Scientist: The target is a PIN family toxin component of a toxin-antitoxin system from Pseudomonadota.

Target sequence: MRIVVDTNVFVSAALKDKSLPSIALHLTTQRAVLLKSVATEKQLLEVIARPYLASLIAAATSDWFKQLMAKAELVSITEKIAACRDTTDDKFLELAVNGHADFILTGDADLLVLNPFRGIPIVAPATFVQGASR

Starting nanobody, numbered sequentially along the chain: QVQLVESGGGSVQPGESLRLSCQASGRLSDIEALAWYRQAPGKQRELVARIYGDFLMRYGDSAWGRFTISRDNTRNTVYLQMTSLNVEDTAVYYCNGDRNFFPSPGSEDGYWGRGTQVTVSS

Backbone model:
């Protein structure tokens, strides 16, 4: 199983331990292949390094995210996607399509409204945690 | 031990619909991931659709928008509803099941049916 995780799921997980985003992130990253692109890895690392967020995120959590990015499968983006209302979110669809993802994990309504995207389900953390049985 | 048996294959004309069924001999509720694959002559087997648990459905590019996967645990059956069929849909269709919600790549540890033929011709 190959997954794409929206940056906001990482941020939400980092800010509240044992939240639905945190549970969903642990379930997926322990059991599936996390996908990344140059653009999505860059965004995550820049966001968690912002001074406000860096002061709120535990050092162990930041190290964990860096380890996840180091182990993630890098996908080359050959097909560009322009589908989101906020074009900055197109990178997650590009990653999913070019990487043959099985689903996209996001709480972002602008992504969720596109579910399913070209046969790829887009699912919220709450929905995923409720449905997963392993 | 779970045995999977496909049915509902046959010959149809382009534009018609067909519903495939896959009956499990064991408890279907013990199978976390269920899929339909197909193999046309001279081609590699490809994913048509997969359902993880009872809520997360993934479709292959050829099936997206036309086909629907569903499962009924009370009848121990998984379905593939196919609409707007064309000649490129001619293949043997295989049912696949895995006890893991996160199946191994290539489905080595999964259960496979023997297949059912679907033929679309004018």
């Amino acid at each position: 199983m190959r997954i794409v995780v929206d940056t906001n799921v990482f941020v939400s997980a980092a800010l509240k331990d044992k939240s639905l985003p945190s549970i969903a992130l642990h379930l997926t990253t322990q059991r599936a292949v996390l996908l990344k692109s140059v653009a999505t890895e860059k965004q995550l690392l820049e966001v968690i390094a912002r001074p406000y967020l860096a002061s709120l995120i535990a050092a162990a959590t930041s190290d964990w995210f860096k380890q996840l990015m180091a182990k993630a499968e890098l996908v080359s983006i050959t097909e560009k996607i322009a589908a989101c209302r906020d074009t900055t979110d197109d990178k997650f669809l590009e990653l999913a399509v070019n990487g043959h993802a099985d689903f996209i994990l996001t709480g972002d309504a602008d992504l969720l409204v596109l579910n399913p995207f070209r046969g790829i389900p887009i699912v919220a953390p709450a929905t995923f945690v409720q449905g997963a049985s392993r | 031990q779970v045995q999977l048996v496909e049915s509902g294959g046959g010959s149809v004309q382009p534009g018609e619909s067909l519903r495939l069924s896959c009956q499990a001999s064991g408890r279907l509720s013990d199978i976390e991931a269920l899929a339909w694959y197909r193999q046309a002559p001279g081609k590699q087997r490809e994913l048509v659709a997969r359902i993880y648990g009872d809520f997360l459905m993934r479709y292959g590019d050829s099936a997206w928008g036309r086909f629907t996967i569903s499962r009924d645990n009370t009848r121990n059956t998984v379905y593939l509803q196919m609409t707007s069929l064309n000649v490129e849909d001619t293949a043997v269709y295989y049912c696949n099941g895995d006890r893991n919600f996160f199946p191994s790549p290539g489905s080595e540890d999964g259960y496979w049916g023997r297949g059912t033929q679907v033929t679309v011709s004018s």

Colleague: All structures and outcomes here are computed predictions, with no binding measurements behind them.

Scientist: If we swap in Y52->P in CDR2, does the binder hold onto the target any differently?

Colleague: Yes, its predicted hold is far weaker. Y52 rests against the target's M1 and hydrogen-bonds to its D102, while the variant has no reliable pose. Proline removes the aromatic ring and constrains the backbone, and either could be responsible.

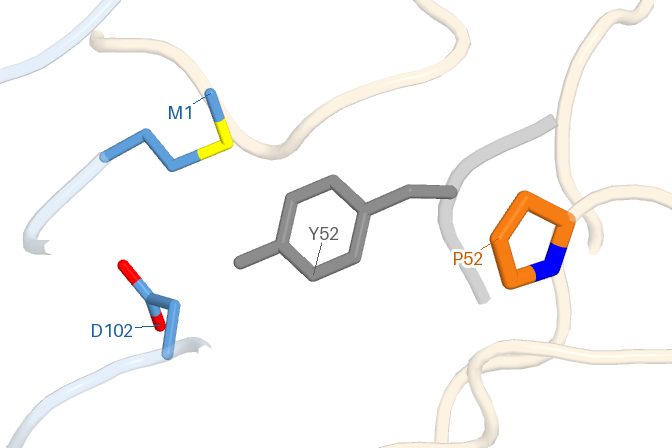
Y52->P beside target M1 and D102, with the old side chain gray, the new one orange and target residues blue. Here and below, any dashes link polar atoms that lie close in one sampled model; only those that persist from model to model count as bonds in the text.

Scientist: What happens to binding with Y52->H/R58->N/R99->Y/F101->M, across CDR2 and CDR3?

Colleague: It likely drops sharply, and the binder cannot be placed with confidence. Besides Y52, this replaces R58, which forms a salt bridge with target D102, and F101, which lies against target M1, F128 and A132. R99 has no lasting contact. Losing the charge or the ring packing could hurt, but no substitution can be singled out.

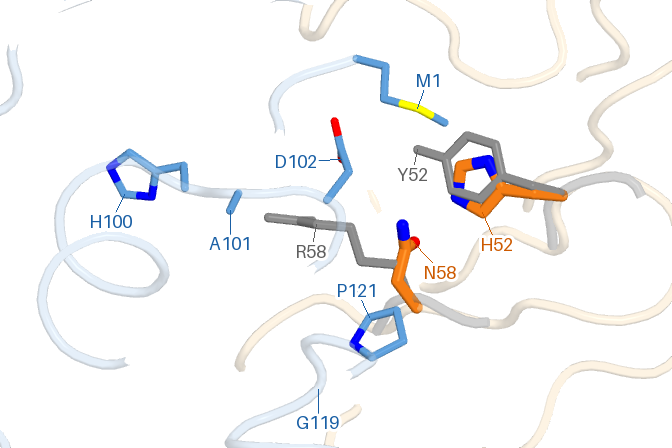
R58->N and Y52->H laid onto the template's pose, near target M1, D102 and P121.

Scientist: How does L56->I in CDR2 alter the way the binder recognises the target?

Colleague: Predicted recognition worsens. L56 nestles against the target's F103, P121 and V123, and the variant's pose is uncertain. Isoleucine is equally hydrophobic but branches nearer the backbone, so this patch probably selects for shape.

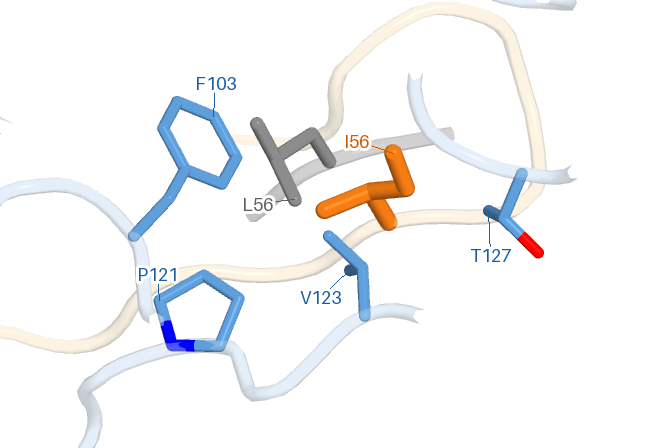
L56->I beside target F103, P121 and V123.

Scientist: Does F102->W in CDR3 change the binder's hold?

Colleague: Yes, the modelled hold weakens. The binder's F102 sits against target M1, R31, A32 and F128. Tryptophan may be too bulky there, though no dependable pose emerges to show it.

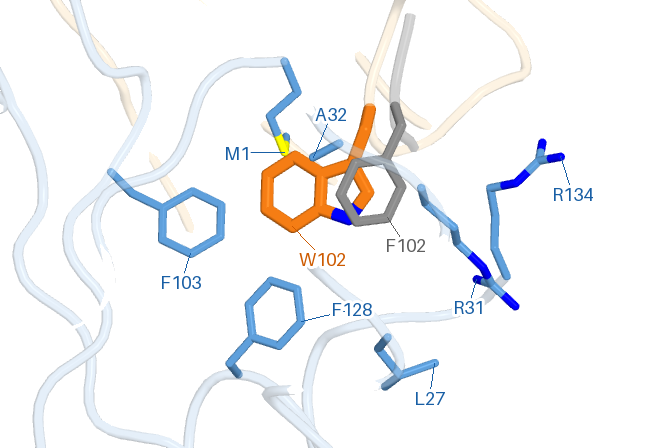
F102->W laid onto the template's pose, near target M1, R31, A32 and F128.

Scientist: What happens to binding with F55->W in CDR2?

Colleague: It likely goes up, and this becomes the template. The ring keeps target F128 and G131 and trades T127 for V123, so the broader indole seems to suit this hydrophobic surface. The binder's R50 also gains a salt bridge to target D102, and its P103 a backbone hydrogen bond to M1. Meanwhile, L56 loses target V123 and F101 loses A132.

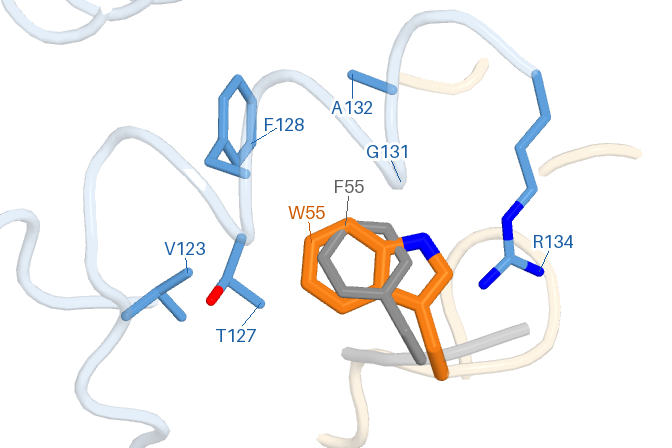
F55->W beside target V123, T127, F128 and G131.

Scientist: How does W55->Q alter recognition?

Colleague: Predicted recognition is far worse, with no trustworthy pose. Flexible, polar glutamine presumably cannot cover the target's V123, F128 and G131 as an aromatic ring does.

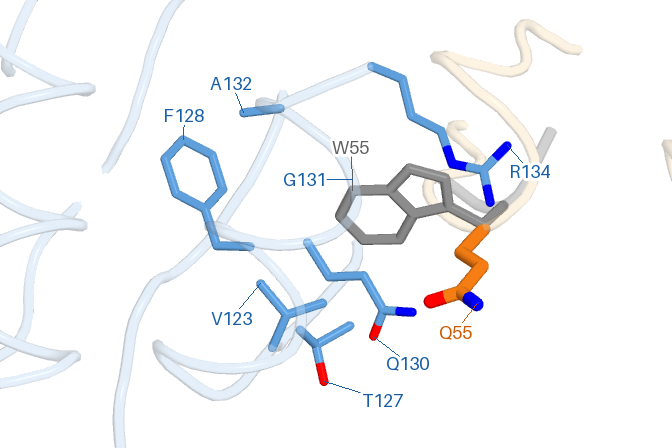
W55->Q beside target V123, F128 and G131.

Scientist: With W55 in the template, does F102->W change the hold?

Colleague: Yes, it is predicted to loosen. Tryptophan keeps phenylalanine's partners and adds target T28, but the backbone hydrogen bond between binder P103 and target M1 disappears. The larger ring may displace the loop, at a cost the extra contact does not repay.

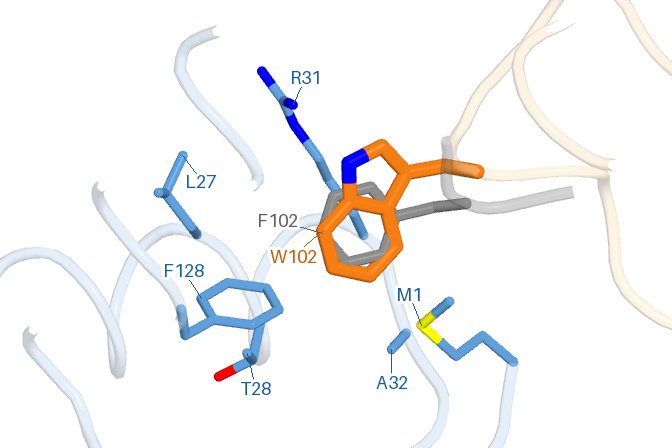
F102->W beside target M1, T28, R31, A32 and F128.

Scientist: What happens to binding with Y59->P in CDR2?

Colleague: It likely goes down. Y59 makes a backbone hydrogen bond with target G119, whereas proline, which has no amide hydrogen, merely touches it. R58 loses its bonds to target H100 and D102, and framework W64 loses P116. New contacts from R58 to target I120 and from D61 to H100 apparently do not compensate.

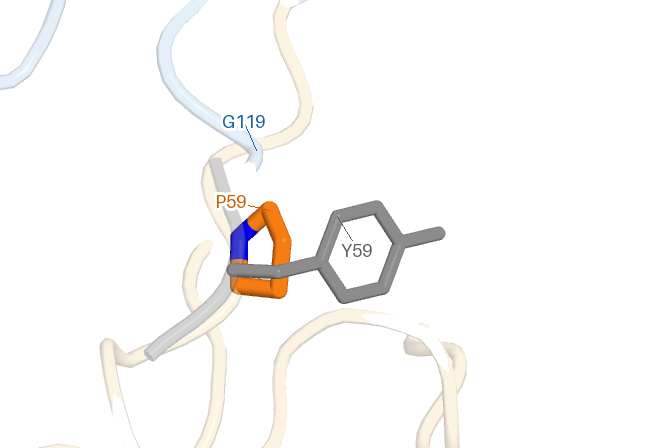
Y59->P beside target G119.

Scientist: How does P103->A in CDR3 alter recognition?

Colleague: Predicted recognition improves, so A103 joins the template. The position keeps its backbone hydrogen bond to target M1, and the neighbouring F102 now forms one too. Removing proline's constraint plausibly lets the loop align better with the start of the target chain.

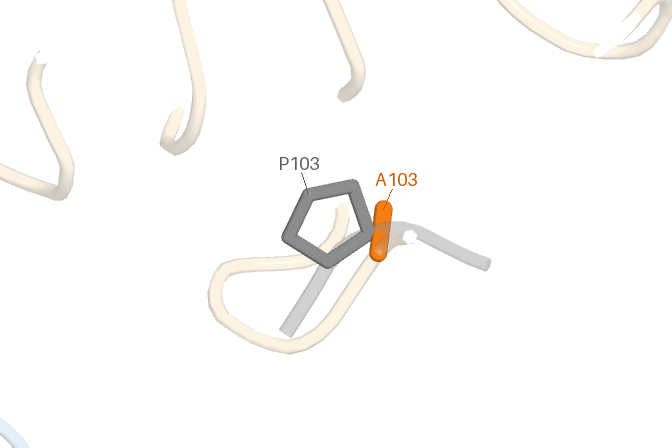
P103->A, with no target residue close enough to be drawn.

Scientist: If we swap in Y52->F/R58->Y/F101->Y/F102->Q, is the hold any different?

Colleague: Yes, it is predicted to be much weaker, and the pose is unresolved. In the template, Y52 and R58 meet target D102, while F101 and F102 cover M1 and F128. Removing a positive charge and making the CDR3 pair more polar are plausible causes, but their effects cannot be separated.

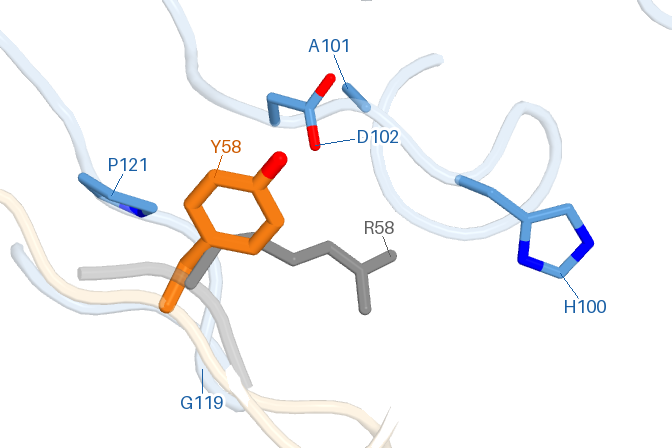
R58->Y laid onto the template's pose, near target A101, D102 and P121.

Scientist: What happens to binding with S104->T in CDR3?

Colleague: It likely stays put, and the template keeps serine. S104 only grazes target M1, while threonine hydrogen-bonds to its backbone. The contacts do not explain why that brings no gain.

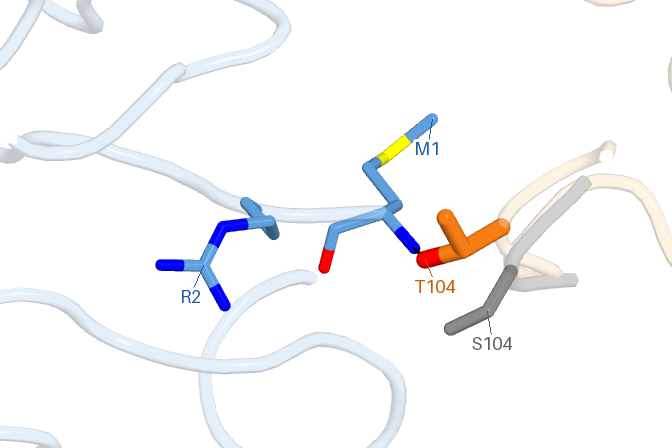
S104->T beside target M1 and R2.

Scientist: How does Y52->Q/R58->K/A103->M/S104->K alter recognition?

Colleague: Predicted recognition worsens greatly. Q52 keeps target M1 but loses D102. K58 bonds to target H100, A101 and D102 but gives up P121. M103 and K104 make no stable contact, and F101 leaves M1, although W55 gains target T127. A weakened grip around M1 may explain the loss, without implicating any single substitution.

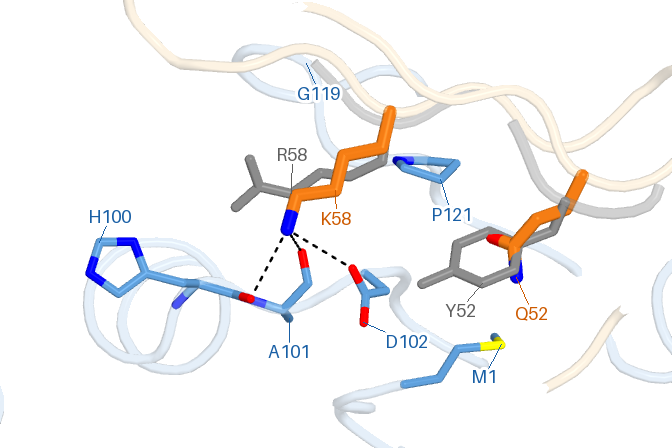
R58->K and Y52->Q near target M1, H100, A101, D102 and P121.

Scientist: Does F102->Y change the binder's hold?

Colleague: Yes, the predicted hold is stronger, and Y102 enters the template. Tyrosine keeps the backbone bond to target M1 and the packing against M1, R31 and F128, so the contacts leave the gain unexplained. Perhaps it preserves phenylalanine's fit, unlike tryptophan, while its hydroxyl suits the polar surroundings of R31.

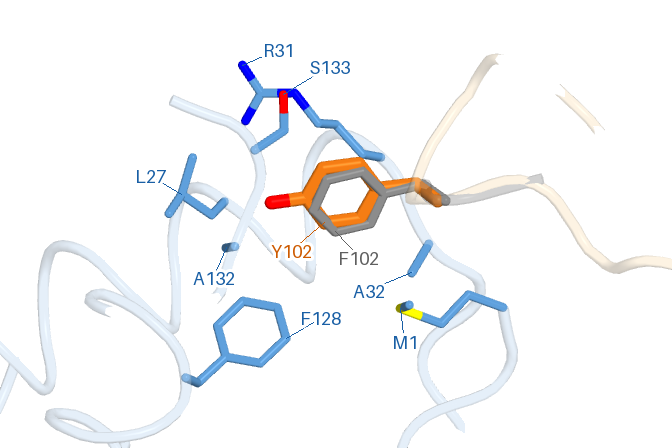
F102->Y beside target M1, R31 and F128.

Scientist: What happens to binding with Y52->F/M57->I/N100->D/G110->A, across CDR2 and CDR3?

Colleague: It likely rises, and the whole set is carried forward. D100 forms a salt bridge with target R31, where asparagine had no lasting contact. F52 still lies against target M1 and D102, without tyrosine's hydrogen bond. R58 gains a salt bridge to D102 and shifts its backbone partner from A101 to H100. I57, like methionine, only brushes target G119 and P121, and position 110 stays out of contact. The charge pairs are a plausible cause, but no substitution is isolated.

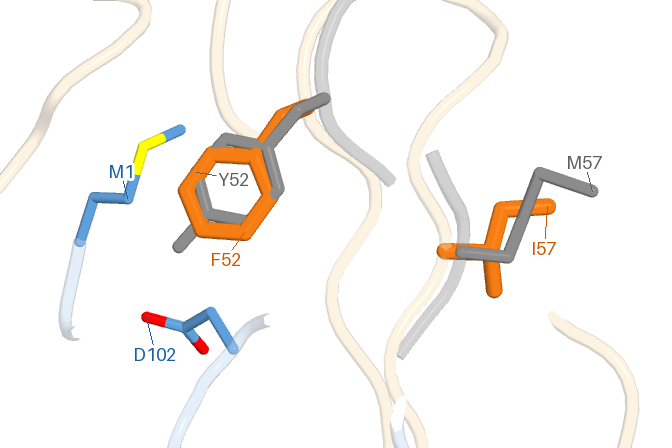
Y52->F and M57->I, shown with target M1 and D102.

Scientist: How does D54->M in CDR2 alter recognition?

Colleague: Predicted recognition worsens. D54 forms a salt bridge with target R134, and neutral methionine finds no steady partner, which suggests that the charge matters.

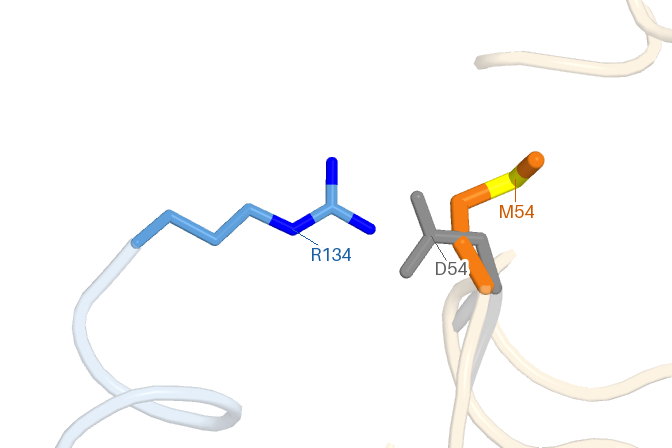
D54->M beside target R134.

Scientist: If we swap in I31->L in CDR1, is the hold any different?

Colleague: Not really, the prediction is about the same, and the template keeps isoleucine. Neither residue makes sustained contact with the target, which probably explains the tolerance.

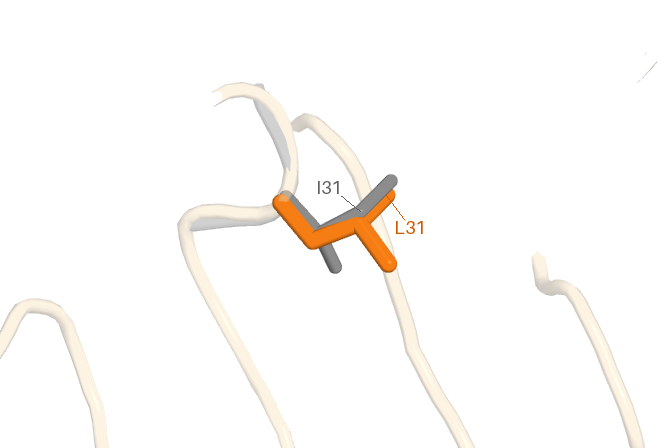
I31->L, with no target residue close enough to be drawn.

Scientist: Which design is best overall?

Colleague: The template carrying Y52->F/F55->W/M57->I/N100->D/F102->Y/P103->A/G110->A. It is predicted to bind far better than the starting nanobody, with a confidently modelled interface.

Final sequence: QVQLVESGGGSVQPGESLRLSCQASGRLSDIEALAWYRQAPGKQRELVARIFGDWLIRYGDSAWGRFTISRDNTRNTVYLQMTSLNVEDTAVYYCNGDRDFYASPGSEDAYWGRGTQVTVSS

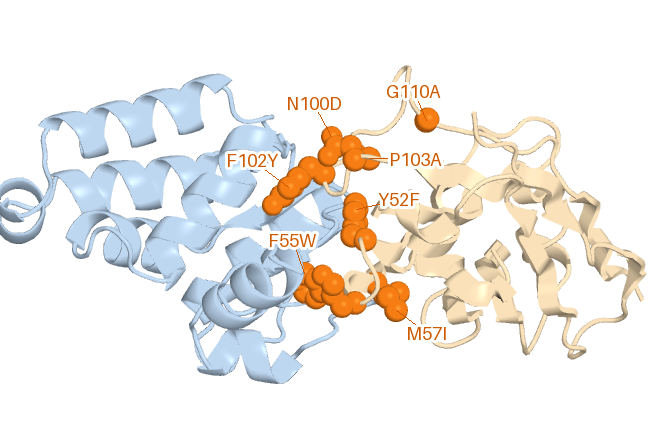
The final complex, with the target pale blue, the binder pale orange and side chains that differ from the start as orange spheres.

Scientist: What does this target want from a binder?

Colleague: The predictions favor well-fitted hydrophobic side chains from CDR2 and CDR3, bordered by complementary charges. W55 covers target V123, F128 and G131, and L56 fits against F103 and P121. The binder's F52, F101 and Y102 gather around target M1, with the latter two also reaching F128. Framework W64 lies against target P116, R118 and G119.

For charge, the favored design pairs binder R58 with target D102, and binder D54, D61 and D100 with target R134, R118 and R31 respectively, though only D54 is tested alone. It also makes backbone hydrogen bonds from Y59 to target G119, and from Y102 and A103 to M1.

The predictions argue against proline at binder positions 52, 59 and 103, glutamine at 55, isoleucine at 56, tryptophan at 102 and removing the charge at 54. Overall, they favor matching each side chain's shape and charge to its patch over simply adding bulk or contacts.